The starting design is a 63-residue minibinder against a GIY-YIG nuclease family protein from Chloroflexota.

Target sequence, possibly one domain of the protein: MSAYCYIVECIDGSFYTGWTTDPQRRLKQHNAGSGARYTRARCPVQLVYVEVQPNRSMAMKREKTIKKLSHAQKQALADEKKISDGGDVSESIS

Starting binder sequence: SPNQYFRVKVLDNGKIYNFTIPESEVEEEAKKMPGVKVEELDAAALAELLIIIALKKLKKAKQ

Backbone model:
Amino acid sequence: MSAYCYIVECIDGSFYTGWTTDPQRRLKQHNAGSGARYTRARCPVQLVYVEVQPNRSMAMKREKTIKKLSHAQKQALADEKKISDGGDVSESIS
Amino acid sequence: SPNQYFRVKVLDNGKIYNFTIPESEVEEEAKKMPGVKVEELDAAALAELLIIIALKKLKKAKQ
Repeated sequence: MSAYCYIVECIDGSFYTGWTTDPQRRLKQHNAGSGARYTRARCPVQLVYVEVQPNRSMAMKREKTIKKLSHAQKQALADEKKISDGGDVSESIS
Repeated sequence: SPNQYFRVKVLDNGKIYNFTIPESEVEEEAKKMPGVKVEELDAAALAELLIIIALKKLKKAKQ
């Protein structure tokens, strides 16, 4: 069962990091259960990075690591010219 | 509108895939889900919709 970590760039240039295992089911649940909160995020966002992980546990661990990265490091993950190998804090970046 | 697409970089098993997802494709996918309106989605819900589309493209690219 695959899982996914992702980075969204918000309109103000900030980054939001998340993870999911079944986006289709989660989107259906969002719509069915609580779409009633009201519209809220009308601002465009960009999904700039997705990383496939082998399972939920690895996706949760990787998501925590990505959240600790600086803005510049998150931008580097999203940049198609470079991939940071900084999944874990113990890695050297080169 | 002039800026009507999303660019998504997907890293899967050490390989990088770059996809362009036009806003029209996002709207088409949203229409398959009753009650989903793209302009009312929060950032996490929009990300999940974009992931669904990106994974469909990834599956085709790997065939």

Every structure and outcome described here comes from computational prediction, not from measurement.

The binder meets the target mainly through two elements. Its first strand runs along target residues Q46 to V52, with binder K9 and L11 making backbone hydrogen bonds to that strand. Its second helix lies against the target's helical residues P23, Q24, R26, L27 and H30 and its strand residues Y4, Y6, V45 and L47.

Each candidate mutates the incumbent, the best binder so far.

## Candidate 1

What follows from N to V at position 18 with I to F at position 51? N18, on the second strand, has no stable target contact; I51, on the second helix, rests against target Y6 and P23.

Prediction: A large loss, and the starting design stays. The binder cannot be placed reliably, so there are no new contacts to interpret, and this pair alone cannot show which mutation is responsible.

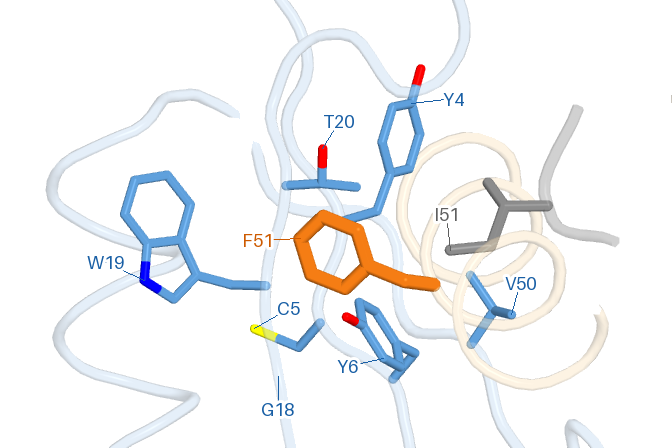
I to F at position 51, overlaid on the earlier pose near target Y4, Y6 and T20, with the old side chain gray, the new one orange and target residues blue. Dashes in these pictures mark polar contacts in a single prediction; the text goes by what most predictions agree on, which may be fewer bonds.

## Candidate 2

How does Y to Q at position 5 fare with A to M at position 45? Binder Y5 grazes target Q46, and A45 sits against target H30.

Prediction: About level, so neither is kept. Q5 has no steady partner, while M45 reaches target R26 and L27 as well as H30, and binder R7 gains a salt bridge to target E80. Extra contacts need not mean a better design.

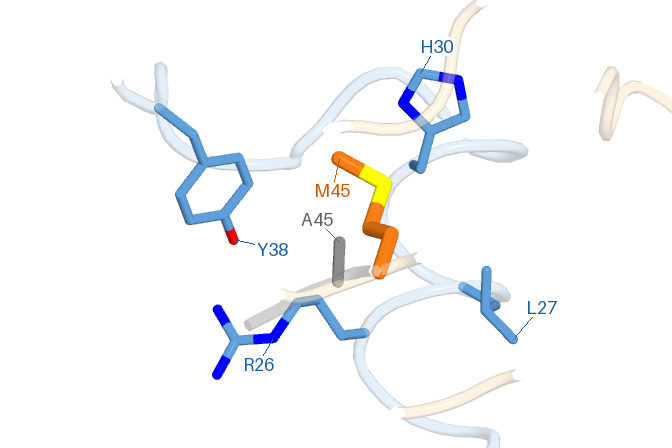
A to M at position 45, beside target R26, L27 and H30.

## Candidate 3

What does V to I at position 8 do? This first-strand valine leans on target L47.

Prediction: The ranking is essentially unchanged, and valine stays. I8 also meets L47, suggesting that these similar branched side chains do the same job.

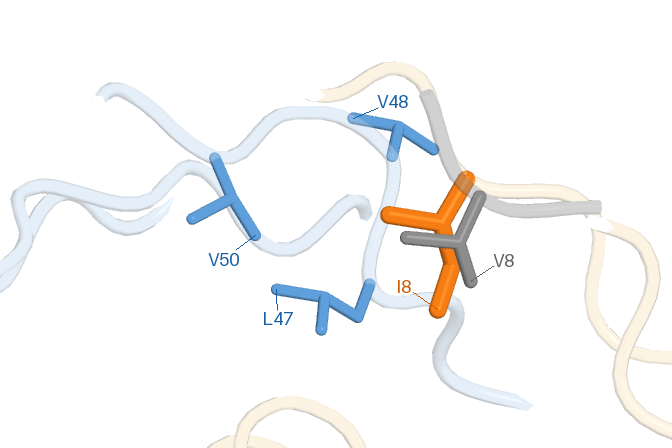
V to I at position 8, with target L47, V48 and V50.

## Candidate 4

What about A to S at position 44 and L to Y at position 55? On the second helix, A44 brushes target Y6 and Y16, and L55 contacts target Y4.

Prediction: The pair ranks far worse and is dropped. No dependable pose emerges, so contacts cannot explain the loss.

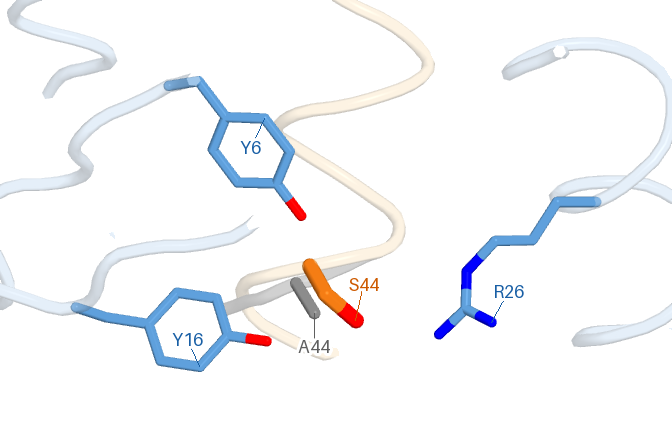
A to S at position 44, near target Y6, Y16 and R26.

## Candidate 5

What happens with N to L at position 18 alone? The asparagine has no lasting contact with the target.

Prediction: This is expected to hurt badly, and N18 stays. The binder again lacks a reliable pose. Both candidates with a hydrophobic residue here fall far behind, so the polar asparagine may support the binder's fold or placement, and its removal could account for candidate 1.

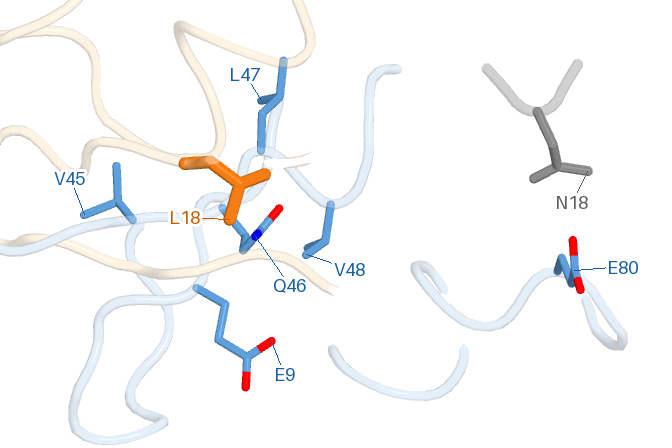
N to L at position 18, overlaid on the earlier pose near target Q46, V48 and E80.

## Candidate 6

How do L to K at position 11 and A to P at position 45 compare with the incumbent? L11 touches target Y49 and E51 and pairs with the backbone of target V50 and V52; A45 meets target H30.

Prediction: They come out behind and are discarded. K11 keeps the backbone bonds and Y49 but loses E51, while P45 still meets H30. Lost packing or proline's constraint on the helix could be the cost.

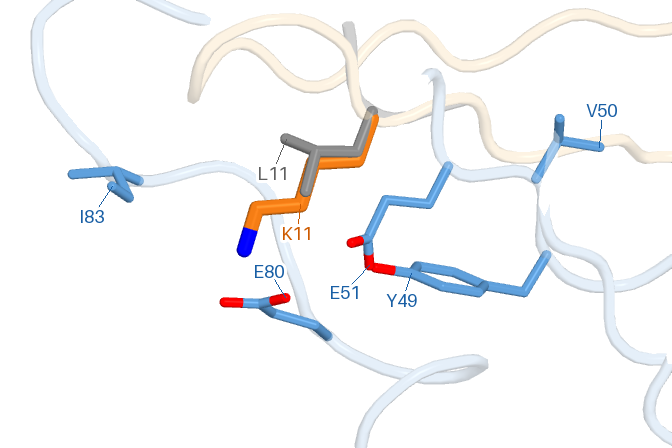
L to K at position 11, with target Y49, V50 and E51.

## Candidate 7

What comes of A to F at position 44? The alanine only just reaches target Y6 and Y16.

Prediction: The mutation is predicted to improve binding and joins the incumbent. F44 lies against target Y16 and H30, probably filling space between those rings that a methyl group leaves open. Elsewhere, binder K9 adds a backbone bond to target V48, N18 meets target E80, and binder E23 forms a salt bridge with target R40.

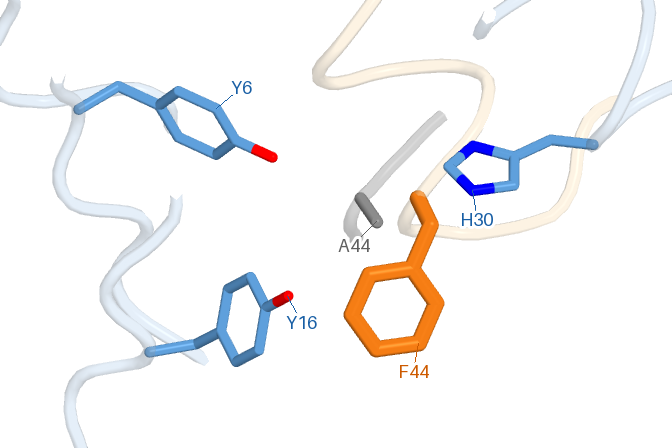
A to F at position 44, among target Y6, Y16 and H30.

## Candidate 8

Where do E to N at position 40 and L to Y at position 50 lead? Binder loop residue E40 skims target A36 and Y38; L50, on the second helix, rests on target L47.

Prediction: The pair ranks better, and both are carried forward. Y50 contacts target Q46 and L47 and hydrogen-bonds to the backbone of target V45, while N40 only grazes target R40. Binder V8 gains target V48 and Y49, though the E23 salt bridge goes. Tyrosine's ring and hydroxyl plausibly suit this strand edge, but its contribution is not isolated.

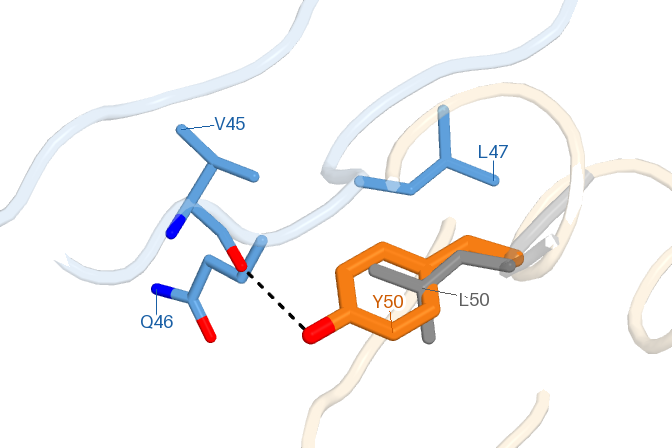
L to Y at position 50, alongside target V45, Q46 and L47.

## Candidate 9

What is the effect of D to S at position 42 with I to L at position 51? Binder D42 lightly touches target H30, T39 and R40; I51 now contacts target Y6, P23 and L47.

Prediction: A gain, making this the incumbent. S42 brushes target H30 and Y38, and L51 keeps Y6 and P23 while trading L47 for target V50. Binder E48 gains a hydrogen bond to target Y6. Different branching may seat the helix better, though removing the loop's charge could also matter.

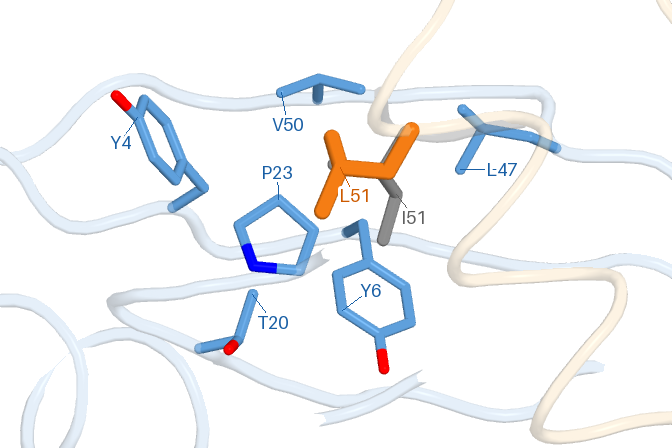
I to L at position 51, with target Y6, P23, L47 and V50.

## Candidate 10

What about E to W at position 23 and E to M at position 48? Binder E23 now has no steady target partner; E48 hydrogen-bonds to target Y6 and lies against P23, R26 and L27.

Prediction: No real difference, and the incumbent stands. W23 finds no stable contact, and M48 touches the same neighbours as glutamate without the hydrogen bond. Nonpolar packing may compensate for that bond.

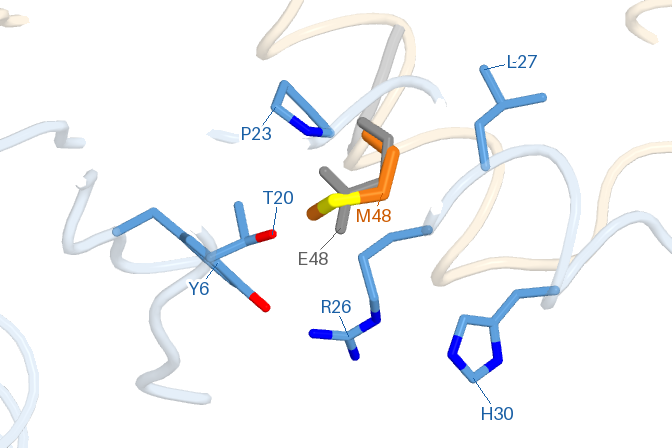
E to M at position 48, near target Y6, P23, R26 and L27.

## Candidate 11

How does K to R at position 9 fare with L to F at position 51? K9 pairs with the backbone of target V48 and V50, touches Y49 and hydrogen-bonds to the L77 backbone. L51 meets target Y6, P23 and V50.

Prediction: The candidate ranks worse and is set aside. R9 adds a salt bridge to target E80, and F51 additionally reaches target Y4, T20 and L47. However, binder N18, L46 and E48 each lose an interaction, so the larger side chains may disturb the surrounding fit.

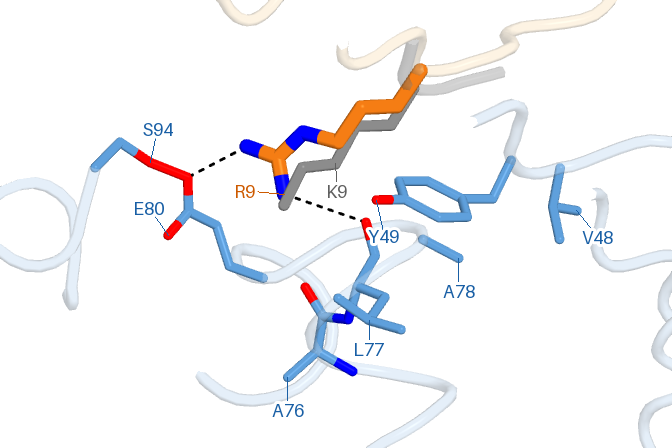
K to R at position 9, with target Y49, A76, L77 and E80.

## Candidate 12

What follows from V to M at position 8 and F to V at position 44? Binder V8 covers target L47, V48 and Y49; F44 contacts target Y16 and H30.

Prediction: Together they are expected to hurt, and neither is kept. M8 loses Y49 and V44 loses Y16. Thinner packing at either site could explain the loss.

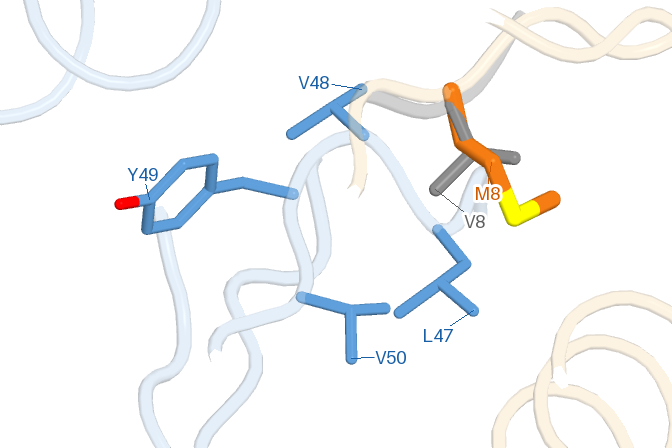
V to M at position 8, beside target L47, V48 and Y49.

## Candidate 13

What does I to R at position 52 do? This helix residue sits against target P23 and Q24.

Prediction: It is predicted to impair binding, so isoleucine stays. R52 hydrogen-bonds to Q24 but leaves P23, and binder E48 loses its bond to target Y6. The new polar link apparently does not replace nonpolar contact with the proline ring.

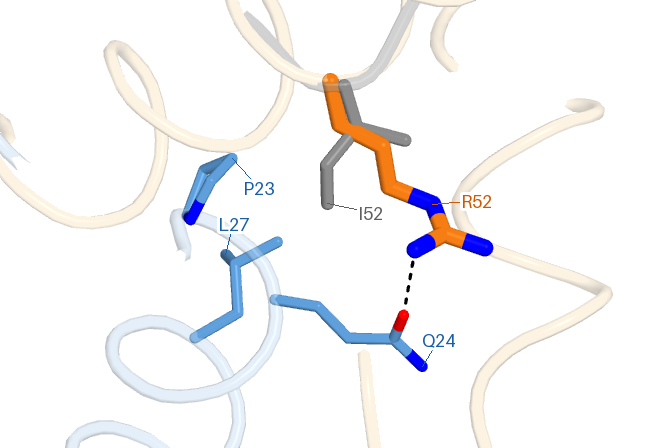
I to R at position 52, with target P23, Q24 and L27.

## Candidate 14

How do F to K at position 6 and K to Y at position 9 turn out? F6 rests on target Q46; K9, besides pairing with the target strand, reaches target Y49 and the L77 backbone.

Prediction: They come out behind the incumbent, which remains. K6 still meets Q46. Y9 keeps the strand pairing and touches target E80 but gives up Y49 and L77, and binder V8 loses packing too. Lysine's flexible reach may suit position 9 better, although both mutations could contribute.

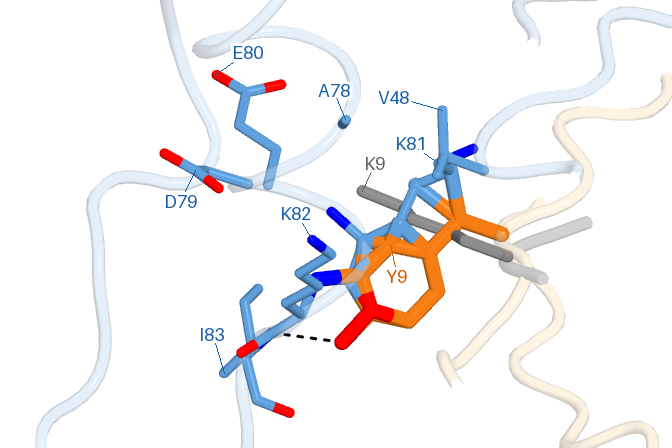
K to Y at position 9, near target V48, A78 and E80.

## Candidate 15

What happens with V to G at position 10 and E to W at position 39? V10 lies against target V50, while binder loop residue E39 skims target Y38 and T39.

Prediction: A large loss, and both are dropped. G10 merely grazes target V52, W39 has no stable partner, and binder K9 loses its bond to target L77. Glycine removes packing and may loosen the pairing strand, though the tryptophan cannot be excluded as a cause.

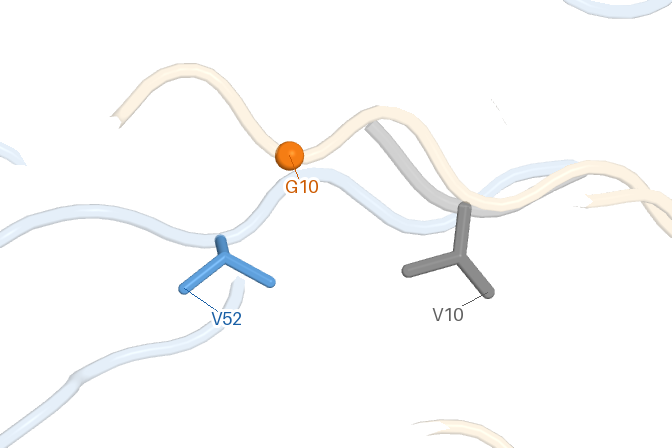
V to G at position 10, with the old binder overlaid on the new pose near target V52.

## Candidate 16

Where do L to K at position 41 and Y to I at position 50 lead? Binder L41 touches target N31, and Y50 now rests against target V45 and L47.

Prediction: The pair ranks worse and is not kept. K41 makes no steady contact, I50 retains only L47, and binder L46 also loses target V45. Reduced coverage at either site is a plausible cause.

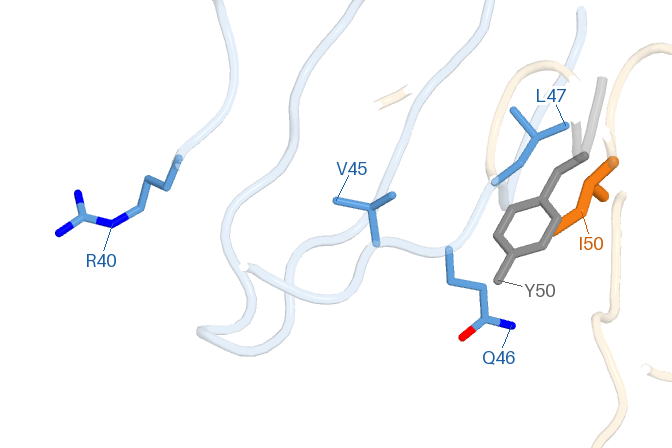
Y to I at position 50, with target V45, Q46 and L47.

## Candidate 17

What about L to Y at position 55 on its own? The leucine contacts target Y4.

Prediction: This is expected to hurt, and leucine stays. Y55 still meets Y4, so the contacts leave the loss unexplained. The mutation may also have contributed to candidate 4's result.

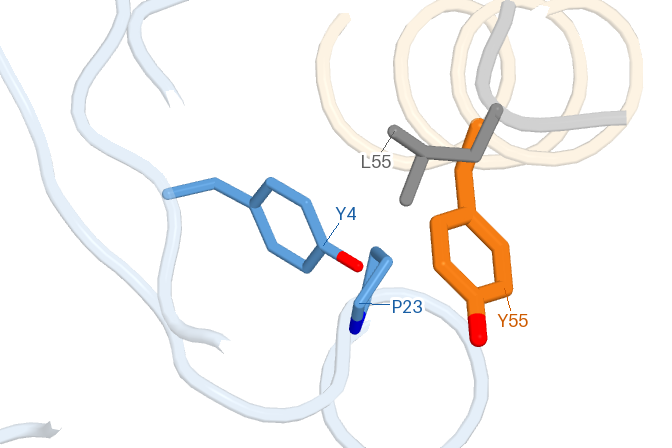
L to Y at position 55, near target Y4 and P23.

## Candidate 18

What is the effect of L to N at position 11? Leucine touches target Y49 and E51 and pairs with the backbone of target V50 and V52.

Prediction: Roughly a tie, leaving L11 in place. N11 preserves all these contacts and adds a hydrogen bond to Y49. A hydrophobic side chain therefore seems optional here.

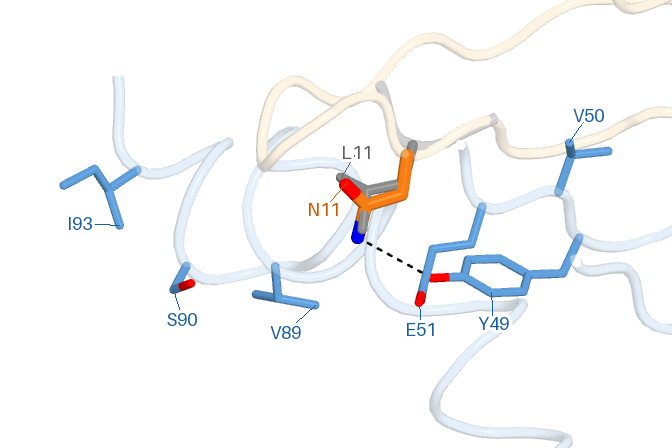
L to N at position 11, beside target Y49, V50 and E51.

## Candidate 19

How does F to M at position 44 fare? The ring sits against target Y16 and H30.

Prediction: It ranks about the same, and F44 stays. M44 reaches both residues, unlike alanine or valine, suggesting that nonpolar reach matters more than aromaticity.

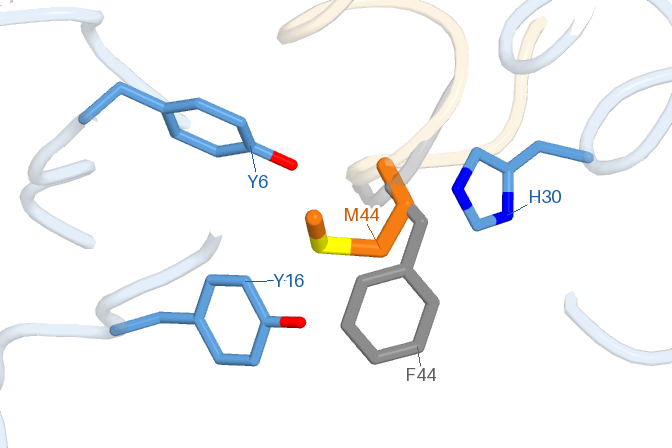
F to M at position 44, among target Y6, Y16 and H30.

## The resulting design

The best design is candidate 9, which ranks far better than the start and has a confidently predicted interface. It carries E to N at position 40, D to S at position 42, A to F at position 44, L to Y at position 50 and I to L at position 51.

Final sequence: SPNQYFRVKVLDNGKIYNFTIPESEVEEEAKKMPGVKVENLSAFALAELYLIIALKKLKKAKQ

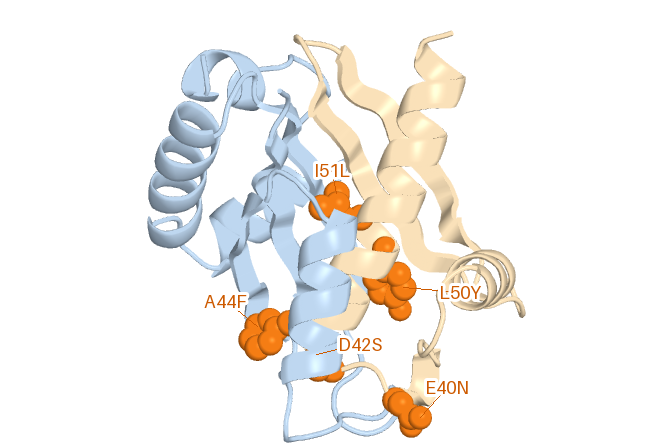
The final complex, with the target pale blue, the binder pale orange and side chains that differ from the start as orange spheres.

## What does this target want from a binder?

The predictions favor a strand that pairs with target V48, V50 and V52 through binder positions 9 and 11. Along it, they favor a branched hydrophobic residue at 8, lysine at 9 and valine at 10, while 11 accepts leucine or asparagine.

On the binder's helix, they favor phenylalanine or methionine at 44, long enough to reach target Y16 and H30. Tyrosine at 50, against target V45 and L47, and leucine at 51, against target Y6, P23 and V50, are also favored, though each arrives with a loop mutation. Aliphatic side chains suit 52, over target P23, and 55, beside target Y4.

Single mutations argue against leucine at binder position 18, arginine at 52 and tyrosine at 55. Paired mutations cast less certain doubt on glycine at 10, bulkier residues at 9, phenylalanine at 51 and short side chains at 44. Overall, the predictions favor preserving the strand pairing and a close helix fit over simply adding contacts.